# Reading the interface of a minibinder for an L,D-transpeptidase

The surface covered by this binder, on an L,D-transpeptidase from Burkholderiales, was a patch of strands carrying hydrophobic and charged side chains, bordered by loops and short helical segments. The 71-residue minibinder met it mainly with its second helix, third helix and C-terminal tail. All structures and binding outcomes here were computed predictions, not measurements.

Target sequence: MPMPFKHLGAVAMLAAGACLPWAASRADEGERARVVQQVAHAVVRSGDAQGMAFAIVDKTGARLHVYDALGRVQGTAPVLLGLARGDHSVPGIGERRMSEIRPHERTTPAGRFVAEHGRNVQGEDIIWVDYEAAVSMHRVRATNPRERRLERLASPTIADNRISYGCINVPADFYDRVLKPTFRARHAVVYVLPETRPVHEVLGFLD

Starting binder: MRSEEEISPEAEALADEALEQVKEEYPGVPEENLRRMLADILRVAERSGVKLDIKRLFVRIQRRLLAENGN

Backbone model:
Amino acid sequence: MPMPFKHLGAVAMLAAGACLPWAASRADEGERARVVQQVAHAVVRSGDAQGMAFAIVDKTGARLHVYDALGRVQGTAPVLLGLARGDHSVPGIGERRMSEIRPHERTTPAGRFVAEHGRNVQGEDIIWVDYEAAVSMHRVRATNPRERRLERLASPTIADNRISYGCINVPADFYDRVLKPTFRARHAVVYVLPETRPVHEVLGFLD
Amino acid sequence: MRSEEEISPEAEALADEALEQVKEEYPGVPEENLRRMLADILRVAERSGVKLDIKRLFVRIQRRLLAENGN
Repeated sequence: MPMPFKHLGAVAMLAAGACLPWAASRADEGERARVVQQVAHAVVRSGDAQGMAFAIVDKTGARLHVYDALGRVQGTAPVLLGLARGDHSVPGIGERRMSEIRPHERTTPAGRFVAEHGRNVQGEDIIWVDYEAAVSMHRVRATNPRERRLERLASPTIADNRISYGCINVPADFYDRVLKPTFRARHAVVYVLPETRPVHEVLGFLD
Repeated sequence: MRSEEEISPEAEALADEALEQVKEEYPGVPEENLRRMLADILRVAERSGVKLDIKRLFVRIQRRLLAENGN
């Protein structure tokens, strides 16, 4: 089934004039999904997750993708992330008072994290991603109405998902129905994709 | 695995000293939960070669409480 070269080029040129902002937005979404899929395949092929279930956090799309130990997709959901764009936690951030953490320091770090189950001081289950930096995955809590966290989760505007000090806030239903049943073992791997540099510079198994 | 790892006697003493003040700061939190969080913080610090005093320990627990509840 040959596709004419001219037809494909003409379609691309015609889309540029009238629907470019919409078409560019859908192309970006498709490209992010493709990168996530490539990372997931590489995790399985390389054995990097060492037989654990794993998750991929796409910071540029503000989405969480959850996989079982065989790399089968269990689900995906929007998440809330650290307020600031960036791929590193400031050294010593876990010893900083919250009031001393400036907006530009409120990043969700990129990398490979061996996550483990924990409990908060109220006894609710959470998942520590980077314990030293005090970065966890936990259910969204709408305790401060001025922050509008549930509205931010539902927003089609990716920038609205940036609010936290660095933790990854997961929709409560998705946490209970997908994340927790998939991450049954004590440990799992969380891959947080970078937003300031190429993925292969952060995840070496992609080479 | 955290519950199975021991902390030094010095870290246990620091946790005990901190616990009474932490109980007063967070009276609605069960004491065993506060002990667990103190032990976890100290275990990670010892693994990393970080020495903590009472003030730094308090910042670490407050930081993680807020990270869990509004972060």

Each mutant was made from the running best, initially the starting binder, and compared with it. Residues numbered up to 71 below belong to the binder, and all higher numbers belong to the target.

## The base of the tail and helix 2

L66I left the binder about equally potent in the prediction. Leu66, just past helix 3, had rested against target Met98, whereas isoleucine found no lasting partner. A hydrogen bond from binder Gly70 to target Arg149 also went, perhaps offset by a new salt bridge from Glu5 to target Arg186. Leucine stayed.

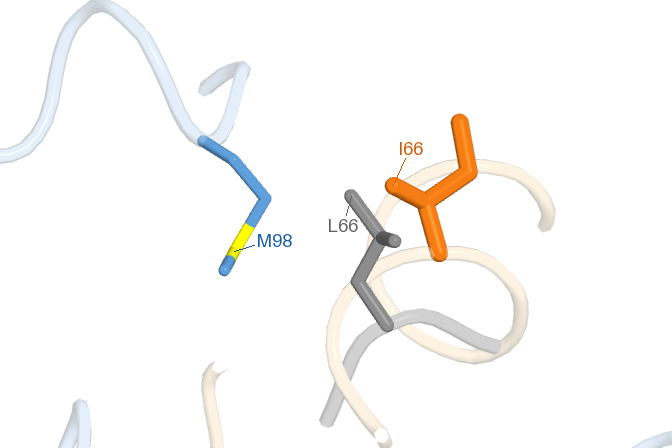
L66I beside target Met98, with the old side chain gray, the new one orange and the target blue. These views use one predicted model apiece and draw its polar contacts as dashes; some don't hold up in repeat predictions, and the text doesn't count them.

The predicted affinity of the R36L mutant came out behind. On helix 2, Arg36 had lain against target Arg119 and hydrogen-bonded to the Asn120 backbone. A leucine side chain cannot make that bond, a plausible cost, although the mutant could not be placed reliably on the target.

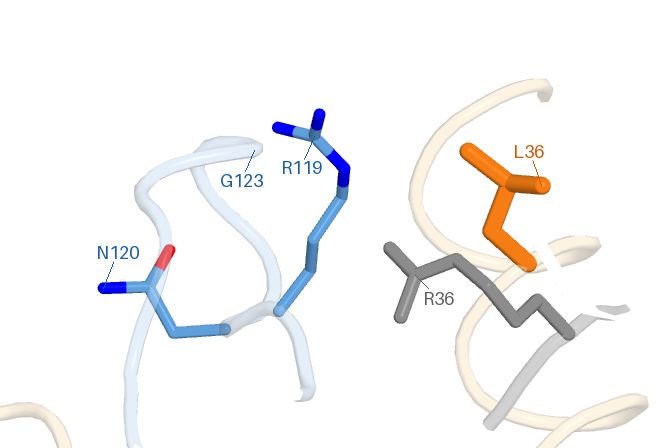
R36L with target Arg119, Asn120 and Gly123.

A39L was unfavorable for modelled binding. Ala39, also on helix 2, had no regular partner on the target, and the mutant's placement was uncertain, so contacts did not explain the loss.

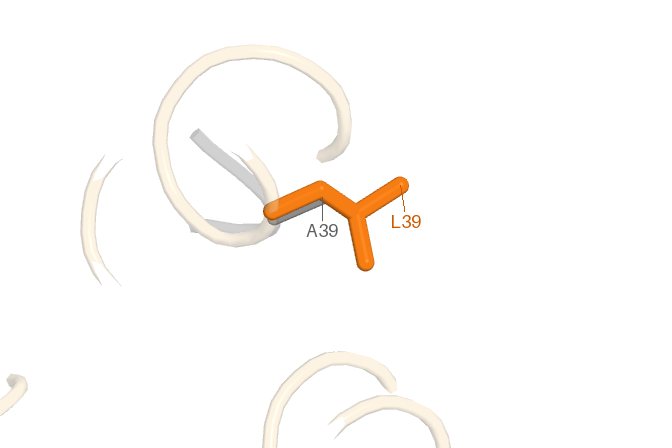
A39L, with no target residue near enough to draw.

With S48K, predicted binding moved upward. Serine and lysine at this helix 2 position both only grazed target Glu132, while binder Asn33 gained a hydrogen bond to the target Gln122 backbone. A positive charge near the glutamate may have helped, though no salt bridge appeared. This mutant became the running best.

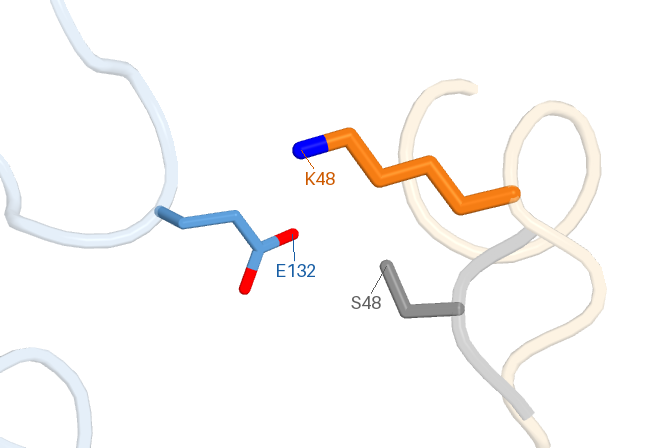
S48K near target Glu132.

## The C-terminal tail

N71D was predicted to destabilize the complex. The terminal Asn71 had nestled against target Tyr165 and Cys167, hydrogen-bonding to their backbones and that of Gly166, while its own backbone bonded to Arg149 and Asn169. Aspartate held none of these contacts, probably because it replaced a hydrogen-donating amide with a negative charge.

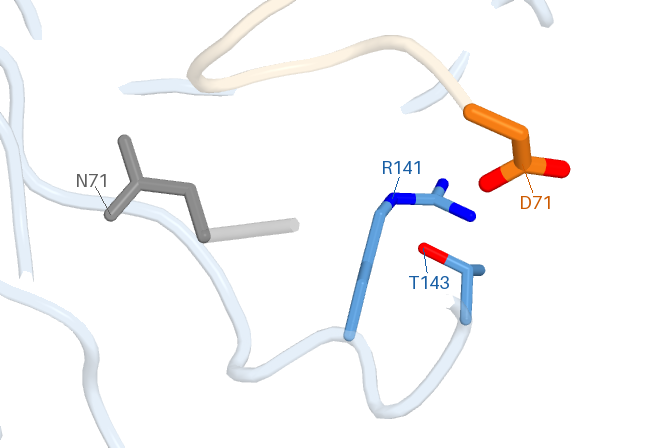
N71D with target Arg141 and Thr143, the old binder overlaid on the new pose.

L66I, now alongside Lys48, rendered the binder less potent in the model. Neither side chain consistently reached the target in this background, but binder Asn33 and Arg63 lost hydrogen bonds to the backbones of target Gln122 and Ala133. The cost may therefore have been indirect and dependent on the surrounding sequence.

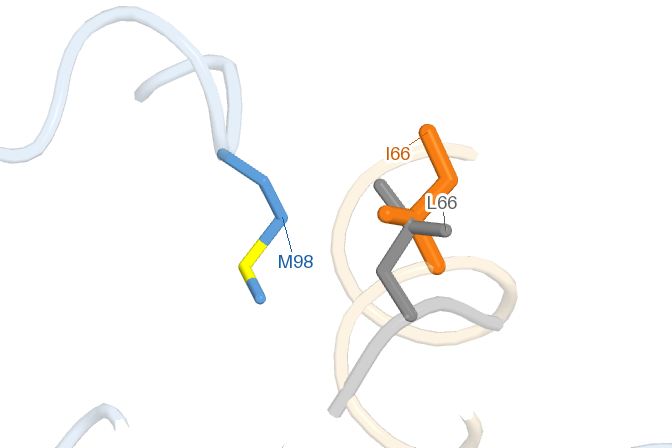
L66I near target Met98.

## Along the two helices

For R63Y, computed affinity fell behind the running best. Arg63 on helix 3 had hydrogen-bonded to the backbones of target Ile93, Arg96 and Ala133. Tyrosine preserved much of the packing but, of those bonds, only that to Ala133. Its hydroxyl probably could not replace a guanidinium group, which can reach several carbonyls at once.

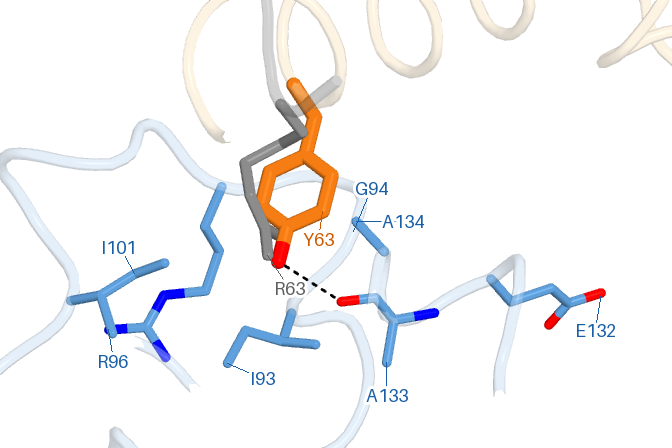
R63Y among target Ile93, Gly94, Arg96, Ile101, Ala133 and Ala134.

R43Q was strongly unfavorable in the prediction. Arg43 on helix 2 had made no persistent contact with the target, and the mutant had no trustworthy binding arrangement. Losing a positive charge may have mattered, but the contacts offered no explanation.

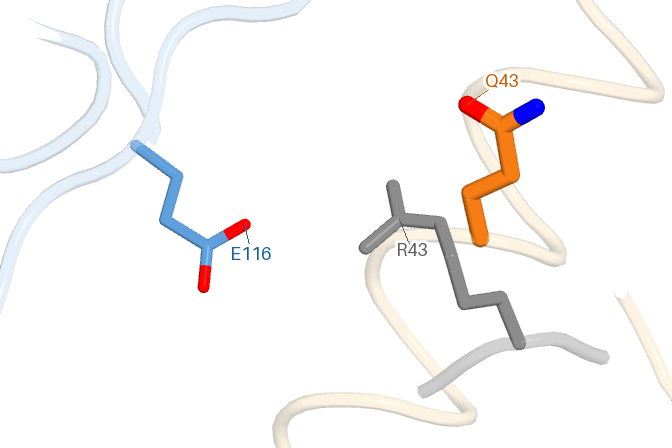
R43Q near target Glu116.

I61R sent modelled binding downward. Ile61 on helix 3 had only brushed target Val121. Arginine found no stable partner, the binder shifted, and contacts with target Gln122, Tyr131 and Arg96 were lost. The hydrophobic isoleucine may have helped hold the helices in position.

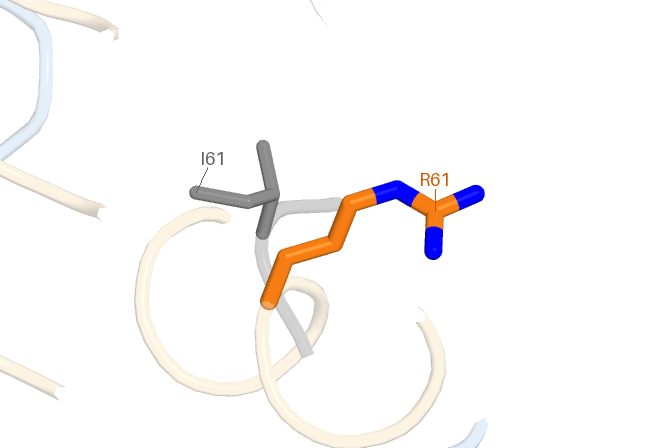
I61R, with no target residue within drawing distance.

## The end of helix 3

L65N stabilized the predicted complex. Leu65 had leaned on target Val121 and Gln122, whereas asparagine hydrogen-bonded to Gln122, suggesting that a small amide suited this loop's polar groups. Elsewhere, binder Tyr26 and Asp40 gained contacts with target Val121 and Gly118, while Arg60 lost its salt bridge to Glu132. The mutation was carried forward with S48K.

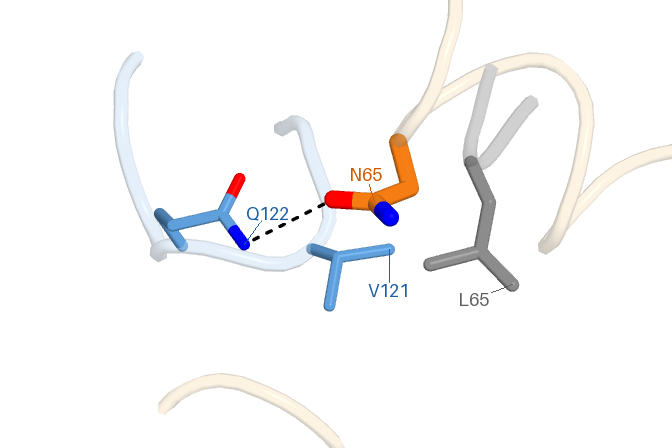
L65N beside target Val121 and Gln122.

R64I made the binder far more potent in the prediction. Arg64 had touched target Trp128, and isoleucine engaged both Trp128 and Ile126. These strand residues form a hydrophobic patch, which likely suited a branched hydrocarbon better than a charged group that is costly to remove from water. Binder Asn33 and Leu34 also gained contacts with target Val121, although Asn65 lost its bond to Gln122. R64I joined the running best.

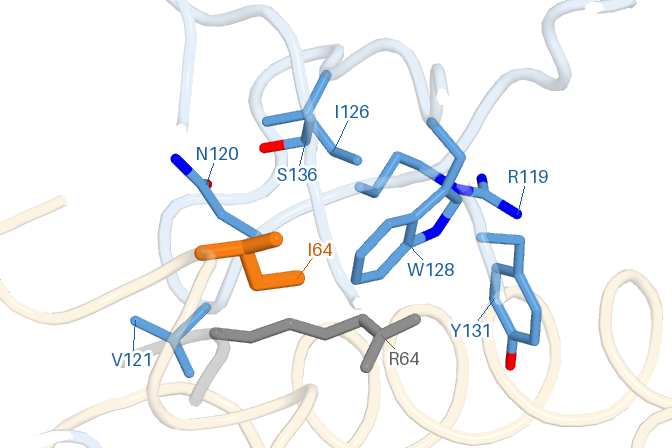
R64I with target Ile126, Trp128 and their neighbors.

## Around target Val121

The computed affinity of the Y26F mutant came out about even. Either ring, extending from a binder loop, lay against target Val121, so the hydroxyl seemed dispensable. Tyrosine was retained.

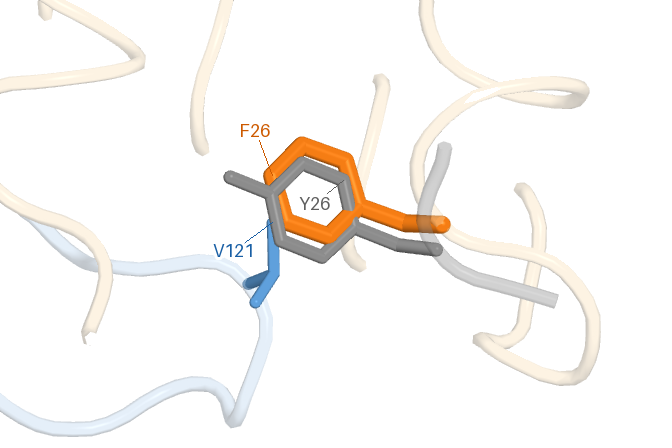
Y26F beside target Val121.

M37R was unfavorable for predicted binding. Met37 on helix 2 had covered target Arg119, Asn120 and Val121. Arginine lost the Asn120 contact and brought its positive charge close to Arg119, where repulsion was likely. Contacts with Val121 also rearranged: binder Tyr26, Asn33 and Leu34 lost interactions, while Ile61 and Ile64 gained them.

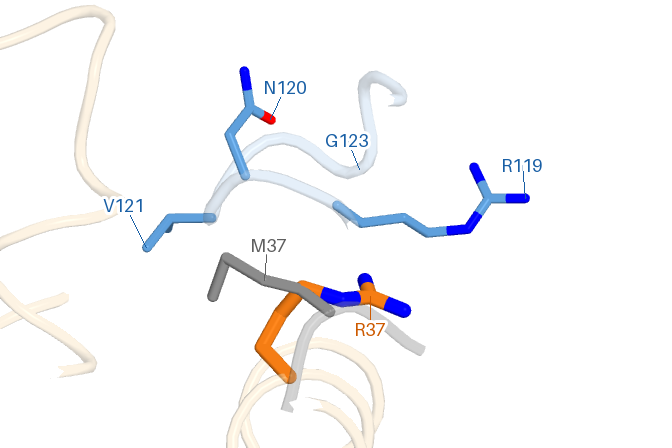
M37R with target Arg119, Asn120, Val121 and Gly123.

With N33E, expected binding went sharply downward. Asn33 on helix 2 had hydrogen-bonded to the target Val121 backbone, but glutamate merely skimmed Val121 and Gly123. Longer, charged and unable to donate a hydrogen bond, it probably fitted this loop poorly. Binder Asp40 also lost its bond to the target Arg119 backbone.

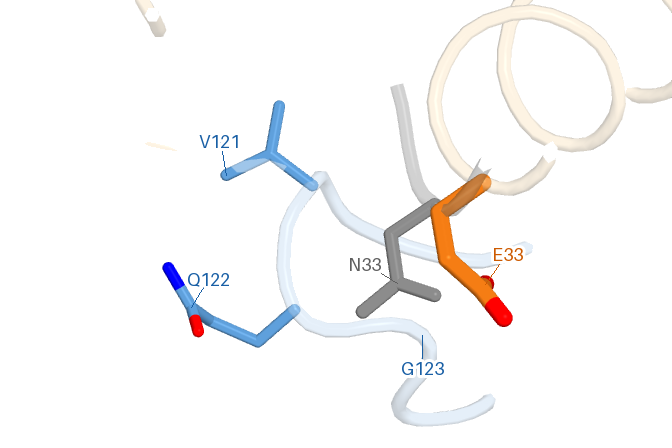
N33E with target Val121, Gln122 and Gly123.

## The loops and strands around the central patch

A67I left the modelled complex about as stable as before. Ala67 in the tail had only glanced against target Thr143, and isoleucine made no lasting contact, so the added bulk apparently had nothing to fill. Alanine stayed.

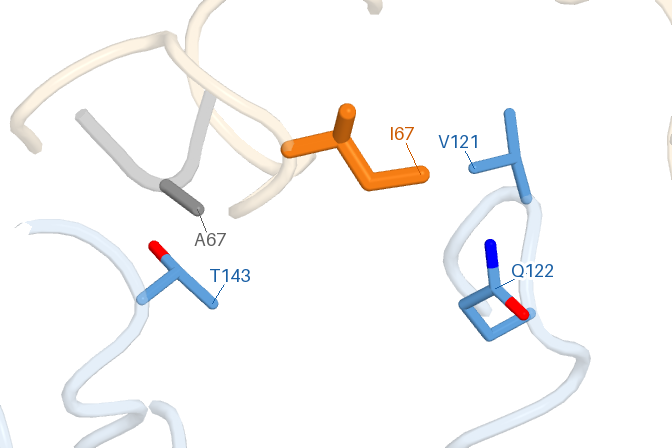
A67I near target Val121, Gln122 and Thr143.

R47Y gave a binder of roughly equal predicted potency. Arg47 on helix 2 had formed a salt bridge with target Glu116 and touched His187, but sat near the like charge of Arg186. Tyrosine lay against Glu116 and His187 while binder Lys48 took over the salt bridge. These changes may have cancelled out, and the running best was unchanged.

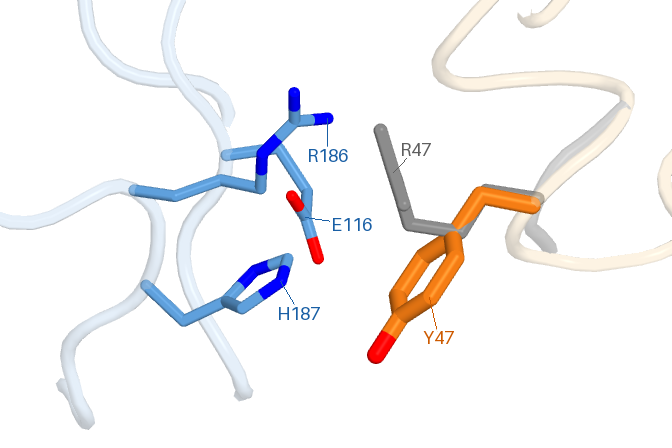
R47Y with target Glu116, Arg186 and His187.

The modelled affinity of the N65F mutant came out far behind. In the running best, Asn65 on helix 3 both touched target Val121 and hydrogen-bonded to its backbone. Phenylalanine kept only the packing, and binder Arg60 lost contacts with target Trp128 and Glu132. Since leucine had also ranked below asparagine, this position appeared to prefer a compact hydrogen-bonding group to hydrophobic bulk.

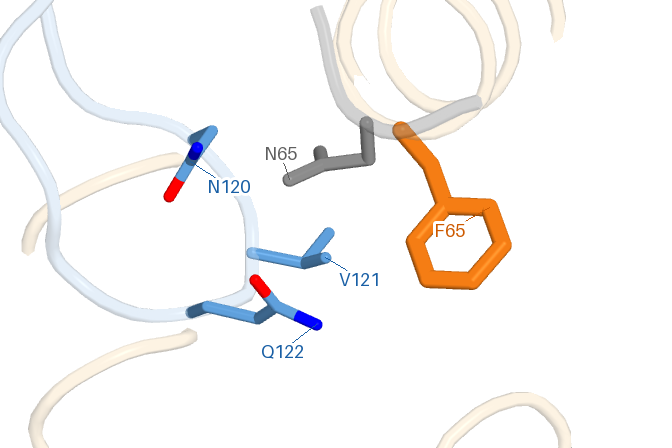
N65F with target Asn120, Val121 and Gln122.

V59A had no clear effect on predicted binding. Val59 on helix 3 had contacted target Gly94, Glu95 and Arg96, while alanine reached only Glu95, suggesting that this packing contributed little. Valine was kept.

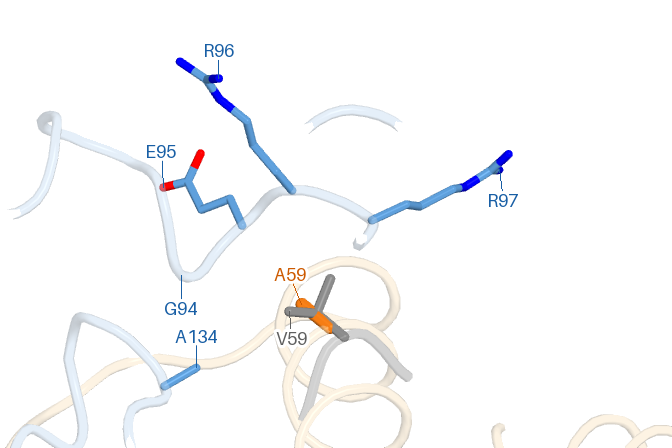
V59A with target Gly94, Glu95 and Arg96.

## What this target wants from a binder

The best design overall carried S48K, R64I and L65N. It ranked far above the start in predicted binding, and its interface was modelled with confidence.

Final binder: MRSEEEISPEAEALADEALEQVKEEYPGVPEENLRRMLADILRVAERKGVKLDIKRLFVRIQRINLAENGN

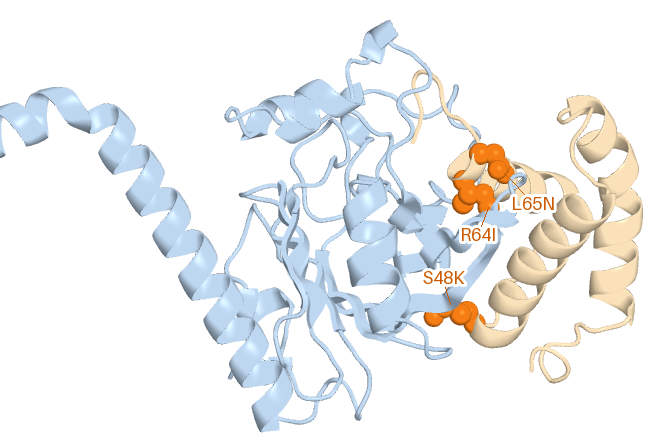
The whole final complex, with the target pale blue, the binder pale orange and side chains differing from the start as orange spheres.

The predictions favored a hydrophobic side chain at binder position 64, against target Ile126 and Trp128, together with hydrogen-bond donors facing the target's backbone. These were asparagines at 33 and 65 for Val121, arginine at 63 for Ile93, Arg96 and Ala133, and asparagine at 71 for the loop from Tyr165 to Cys167. They also favored lysine at 48, finally near target Glu116 and Tyr131, and uncharged methionine at 37 beside target Arg119.

The predictions disfavored acids at 33 and 71, large hydrophobic groups at 65, tyrosine at 63, leucine at 36 and arginine at 37. They supported keeping Ala39, Arg43, Ile61 and Leu66 as well, although direct contacts explained little of why. Positions 26, 47, 59 and 67 each tolerated the one substitution tried.